# Minibinder mutants against Filamin-A

Filamin-A target sequence: MVTGPQRSMGYSQADAVTCSGAGLTQAYIGATNSFTVNAQNAGNDVLYVGVSGPVVPCEEVNIKHLGDNLFGVQYSVRDRGRHYIMVKWGETHIPGSPFIVDVI

Starting binder sequence: SIEKILKEFRKKNFKFVFFIPKKPNPEEQREQLKRQIKRVIKFFFSDAVEISEEEFEEIAEKIAEDIFEQSKESDYYTADFDEVESKLERFFSQ

Modelled complex:
Amino acid sequence: MVTGPQRSMGYSQADAVTCSGAGLTQAYIGATNSFTVNAQNAGNDVLYVGVSGPVVPCEEVNIKHLGDNLFGVQYSVRDRGRHYIMVKWGETHIPGSPFIVDVI
Amino acid sequence: SIEKILKEFRKKNFKFVFFIPKKPNPEEQREQLKRQIKRVIKFFFSDAVEISEEEFEEIAEKIAEDIFEQSKESDYYTADFDEVESKLERFFSQ
């Protein structure tokens, strides 16, 4: 086996995680912005989501498990400009992370 | 001090949340939660923390127990940085 050493519940593959949704490219102040994380083929691990703003932290970030390792993410932002969304599966950035989001 | 840790935490423009799948064994669940809480705190406060390793372990264990108890009816554990920050404040406030 070429995989990592101790996998008690199977293994974790961050590069099998995908993200989709309008909230990964553009977001709006005063709105609930959202995207989906699909980890159905990525084993089991911890999902981390972080949102970084240019001046101040965002207002809120929430993860909702939709079943079968499918996750809904909602976030709210406070200022305009470039934000970054970090998505990690375990200790590893998923493909495309960090995502660049323009807030208007 | 804890106040310095909280100041460093608040300097970041990041808000962070995690989602941890439940394990069948409660002892493994507690250990996983403690490990993840330590990762979150170290991720943002790597060399700025002035507390001893023993205090760090105790804080992480206490926070993990609180999350474990709060999530009894859920299939997964969740927490965000605001939640972790609040528990740190309560743990060290009188």

All structures and effects described here were computed, and none was measured by experiment.

## The binder's first strand and flanking loops

With binder Lys23 changed to Gln, binding to the target was presumably maintained. Neither side chain made lasting contact with the target from this loop, and the parent sequence kept Lys23.

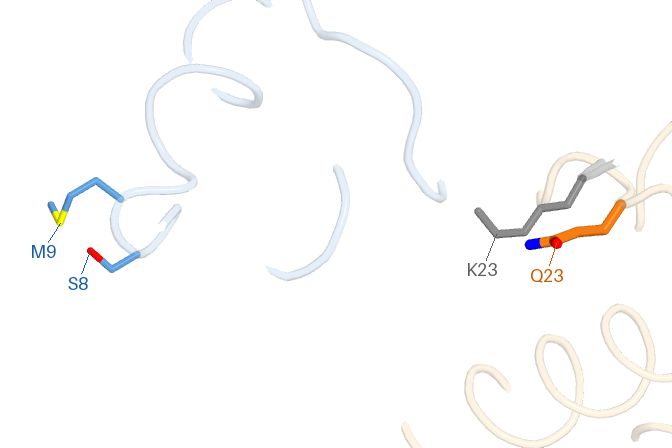
Lys23 to Gln with target Ser8 and Met9, showing the old side chain in gray, the new one in orange and target residues in blue. Throughout, dashed lines are the polar contacts of just the one model drawn; a bond that most other predictions lack is treated as absent in the text.

The predicted affinity conferred by Phe14 to Tyr plus Phe16 to Gln, both in the binder's first strand, roughly equaled that of the parent sequence. Phe14 had rested against target Gly50 and Ser52, whereas Tyr14 held only Ser52. Position 16 exchanged target Tyr48 for Gly50 and Met86, so the redistributed contacts may have balanced out. Neither mutation was kept.

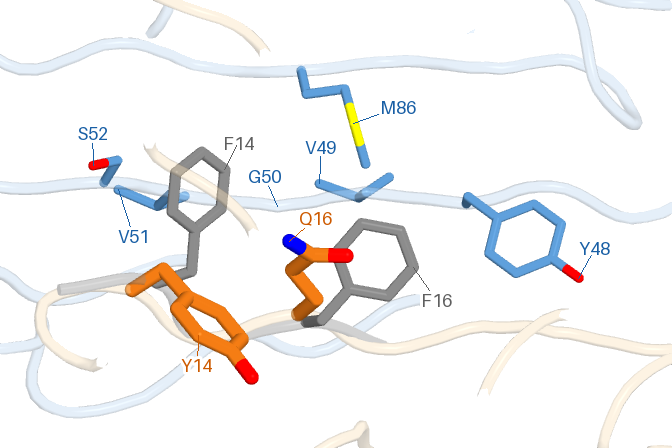
Phe14 to Tyr and Phe16 to Gln with target Tyr48, Gly50, Ser52 and Met86.

For the Phe19 to Trp mutant, the modelled strength of binding grew. Both residues made a backbone hydrogen bond with target Leu47 and lay against target Ile63, His65 and Phe71. The larger indole ring may have covered this mostly nonpolar patch more fully. Trp19 entered the parent sequence.

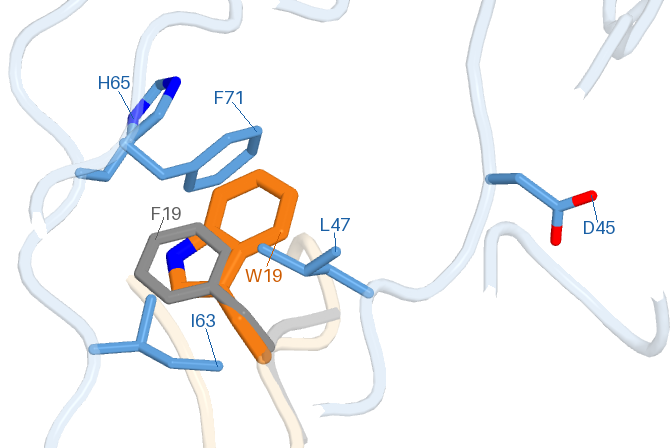
Phe19 to Trp with target Leu47, Ile63, His65 and Phe71.

The computed affinity of the mutant combining Lys15 to Phe and Phe18 to Tyr decreased sharply, and it was dropped. Lys15 had run along target Cys58 through Val61 and hydrogen-bonded to the backbone of target Glu59, while Phe18 had leaned on target Tyr48. The mutant could not be placed reliably on the target. A rigid ring may suit the partly acidic surface beside position 15 poorly, but neither mutation was tested alone.

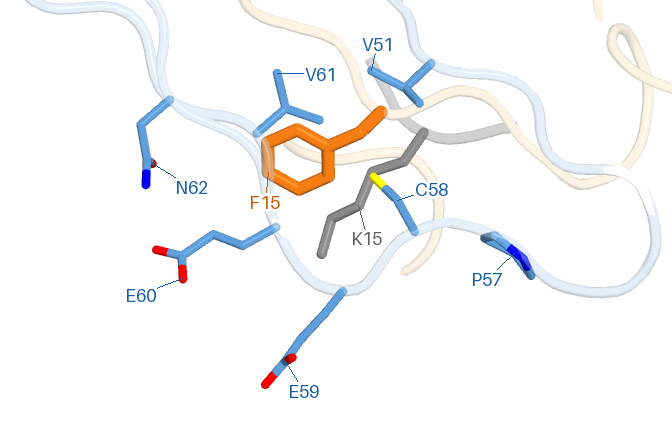
Lys15 to Phe, overlaid on the parent's pose, with target Val51, Cys58, Glu59 and Glu60.

With Lys12 to Ala, Val17 to Gln and Phe18 to His applied, predicted binding was greatly reduced. In the parent, loop residue Lys12 had only grazed target Ser52, Val17 had sat against target Val61, Asn62 and Ile63, and Phe18 had met target Tyr48. No dependable complex emerged, possibly because two nonpolar strand residues became polar at once. The mutant was discarded.

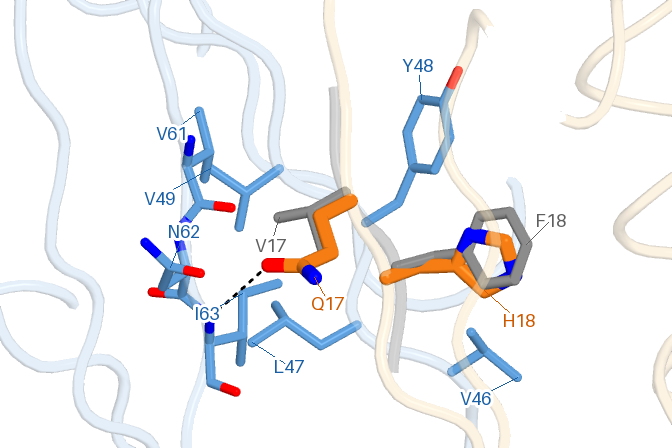
Val17 to Gln and Phe18 to His with target Tyr48, Val49, Val61 and Ile63.

The expected affinity conferred by Val17 to Thr about matched that of the parent sequence, which stayed unchanged. Thr preserved the backbone hydrogen bond to target Val49 and the contacts with target Val61, Asn62 and Ile63. It shares Val's size and beta branching, which probably let the site accept its hydroxyl.

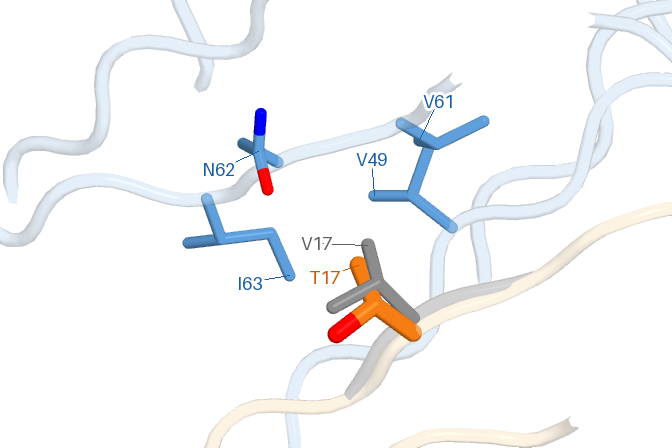
Val17 to Thr with target Val49, Val61, Asn62 and Ile63.

## The helices and the strand beside them

For the Ile5 to Leu mutant, the predicted strength of binding grew, and Leu5 was carried forward. Neither residue in the binder's first helix steadily touched the target. The only new feature was that binder Lys15 came near the like-charged target Arg78, so the contacts did not explain the gain.

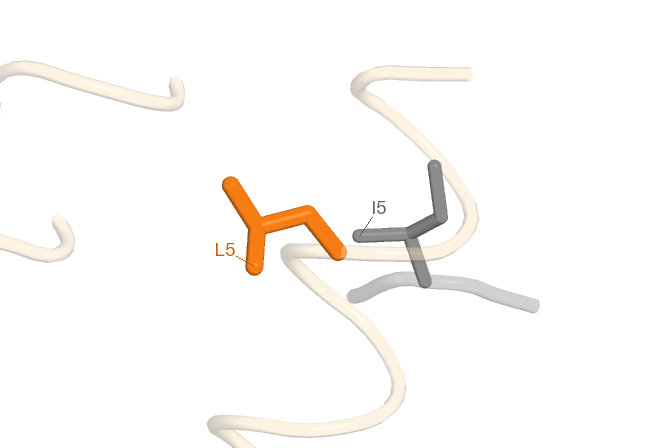
Ile5 to Leu, with the old binder overlaid on the new pose and no target residue close enough to draw.

The modelled affinity of the mutant carrying Trp19 to His, Pro21 to Val and Phe43 to Tyr decreased steeply. His19 still reached target His65 and Phe71 but lost target Ile63 and the backbone bond to Leu47. Val21 gave up proline's contacts with target Asp45 and Val46, and Tyr43, in the second helix, no longer met target Met86. The binder shifted, and its Asn13 let go of target Val55 and Val56. No single mutation could be blamed, and none was kept.

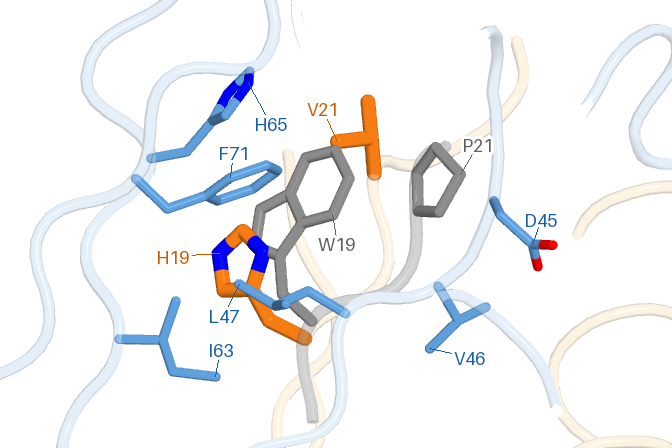
Trp19 to His and Pro21 to Val with target Asp45, Val46, Ile63, His65 and Phe71.

With Phe16 to Lys and Gln36 to Asn applied, binding was presumably much reduced, and the pair was rejected. Phe16 had only brushed target Val49, Gly50 and Val61, while Gln36 in the second helix had touched target Val46. The mutant had no trustworthy bound arrangement, and these modest contacts did not account for so large a loss.

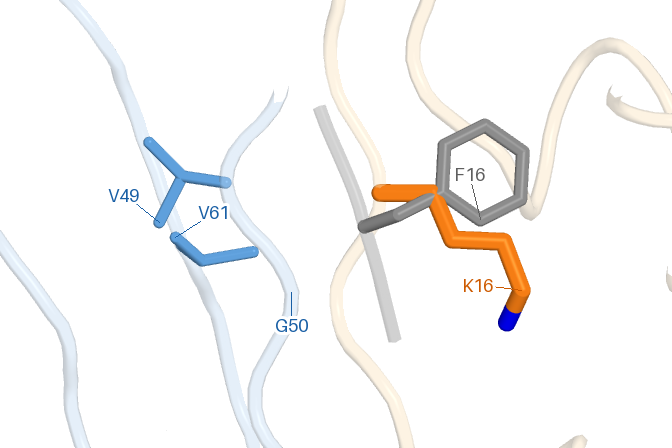
Phe16 to Lys, overlaid on the parent's pose, with target Val49, Gly50 and Val61.

## Side chains along the paired strand

The computed affinity conferred by Trp19 to Ile trailed that of the parent sequence, so the mutant was set aside. Ile kept the backbone bond and nestled against target Leu47, Ile63 and Phe71, but fell short of target His65, which hydrogen-bonded to binder Tyr76 instead. Binder Lys15 also lost its bond to target Glu59. In this background, the new contacts apparently did not repay those lost.

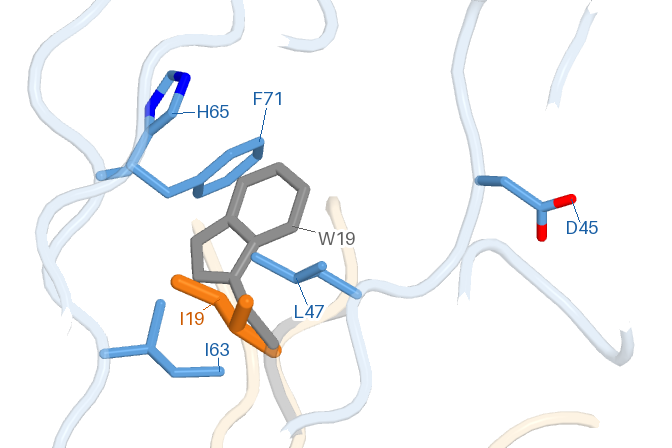
Trp19 to Ile with target Leu47, Ile63, His65 and Phe71.

For the Lys15 to Arg mutant, the predicted strength of binding grew greatly, and Arg15 joined the parent sequence. Arg retained the backbone bond to target Val51 and the contacts with target Pro57 and Cys58. It lost the bond to target Glu59 but no longer sat close to target Arg78. Its longer side chain may have placed the positive charge more comfortably, although closeness to Arg78 had not tracked earlier outcomes consistently.

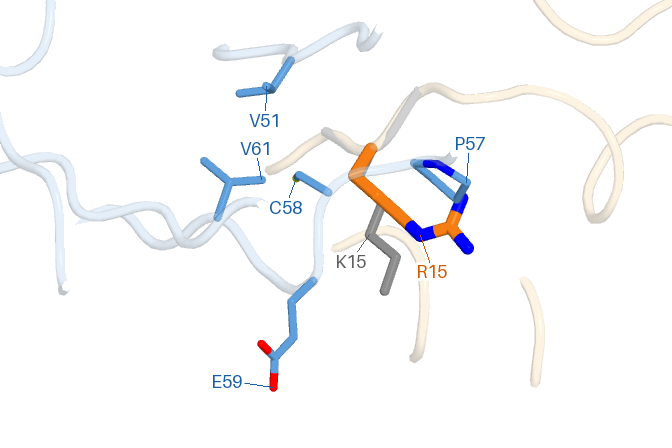
Lys15 to Arg with target Val51, Pro57, Cys58 and Glu59.

The expected affinity of the mutant pairing Phe14 to Lys with Asp80 to Thr decreased drastically. Phe14 had spread across target Tyr48, Gly50, Val51, Ser52 and Met86, whereas Asp80, in the binder's second strand, had no stable target partner. No convincing complex was obtained, and the parent sequence stood.

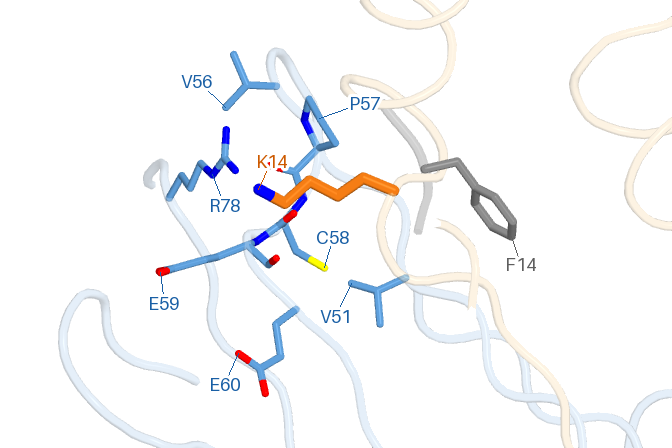
Phe14 to Lys, overlaid on the parent's pose, with target Val51, Val56, Pro57, Glu59 and Arg78.

With Phe14 to Lys applied alone, modelled binding was again greatly reduced, so this mutation sufficed for a large loss and was not kept. Of the ring's target partners, Lys14 retained only Ser52. A flexible, charged side chain probably could not replace an aromatic face on this largely nonpolar surface, where Tyr had been tolerated alongside Gln16.

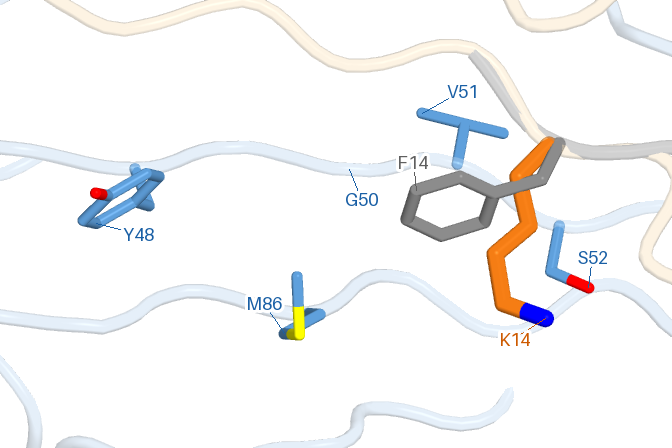
Phe14 to Lys with target Tyr48, Gly50, Ser52 and Met86.

## The second helix, the strand and its leading loop

The predicted affinity conferred by Gln36 to Arg plus Arg39 to Asn trailed that of the parent sequence. Gln36 had rested on target Val46 and Arg39 on target Glu91. Arg36 merely skimmed target Val46, Gly90 and Glu91, and Asn39 made no lasting contact, suggesting a looser fit of the helix. Both mutations were dropped.

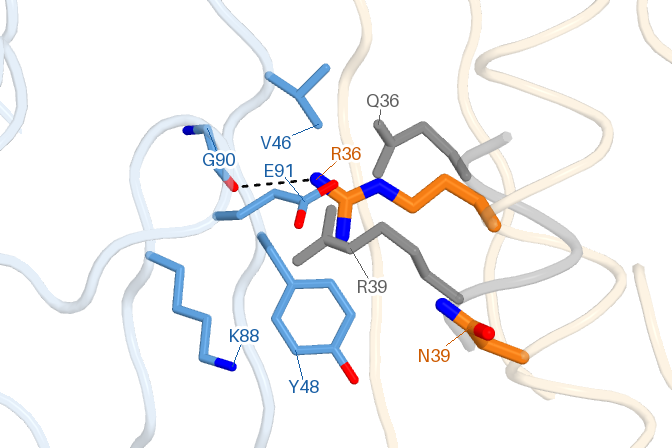
Gln36 to Arg and Arg39 to Asn with target Val46, Gly90 and Glu91.

For the mutant combining Val17 to Thr and Trp19 to Ile, the computed strength of binding grew, and both were adopted. Thr17 kept Val's contacts, while Ile19 again traded target His65 for Leu47. Binder Phe18 gained target Val46, and binder Tyr76 both hydrogen-bonded to and lay against target His65. Separately, these mutations had been neutral and unfavorable, respectively. They may have fitted better as neighbors on one face of the strand, but the parent had also changed since, notably by acquiring Arg15.

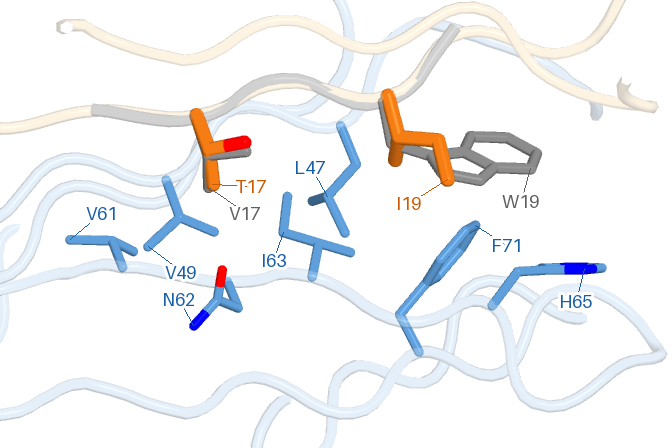
Val17 to Thr and Trp19 to Ile with target Leu47, Val61, Ile63, His65 and Phe71.

The predicted affinity of the mutant carrying Asn13 to Pro, Gln32 to Leu and Arg39 to Ser increased, and all three were kept. Pro13 preserved the backbone bond to target Gly53 and stayed against target Val55 and Val56, though it lost the hydrogen bond to Val55. Position 32 moved from target Val46 to Asn44 and Asp45, and Ser39 gave up the salt bridge to target Glu91. Binder Pro21 gained target His65 and Phe71 as binder Tyr76 left His65. A stiffer loop or a resettled helix may have helped, but the contributions were not separated.

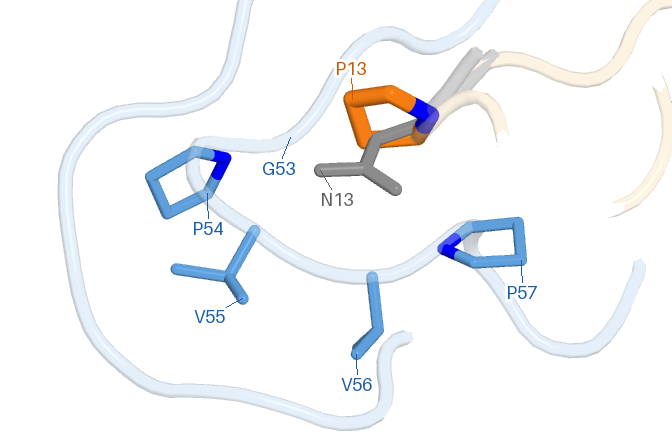
Asn13 to Pro with target Gly53, Val55, Val56 and Pro57.

## The whole interface

That mutant was the best design overall, with a confidently modelled interface and predicted binding far stronger than at the start.

Final binder sequence: SIEKLLKEFRKKPFRFTFIIPKKPNPEEQRELLKRQIKSVIKFFFSDAVEISEEEFEEIAEKIAEDIFEQSKESDYYTADFDEVESKLERFFSQ

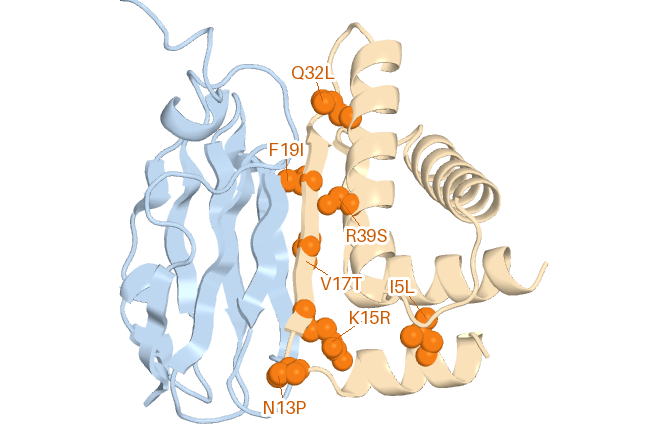
The final complex, with the target pale blue, the binder pale orange and side chains that differ from the start as orange spheres.

The predictions favored a binder strand that paired with the target's, using backbone hydrogen bonds from positions 13, 15, 17 and 19 to target Gly53, Val51, Val49 and Leu47. Along it, they favored an aromatic ring at 14, Arg at 15, a small beta-branched residue at 17 and a hydrophobic residue at 19 against target Ile63 and Phe71. Trp19 did well beside Val17, and Ile19 did well with Thr17 and Arg15. Binder Phe16 and Phe18 covered target Tyr48, while the second helix met target Asn44 through Val46, with binder Arg35 forming salt bridges to target Asp45 and Glu91. Leu5 was favored away from the interface, and Pro13, Leu32 and Ser39 were favored as a set.

The predictions argued most clearly against Lys at 14. They also disfavored combinations that put Phe at 15, Lys at 16, Gln at 17 or His at 18 or 19, or that replaced Gln36, although those mutations were never tested singly.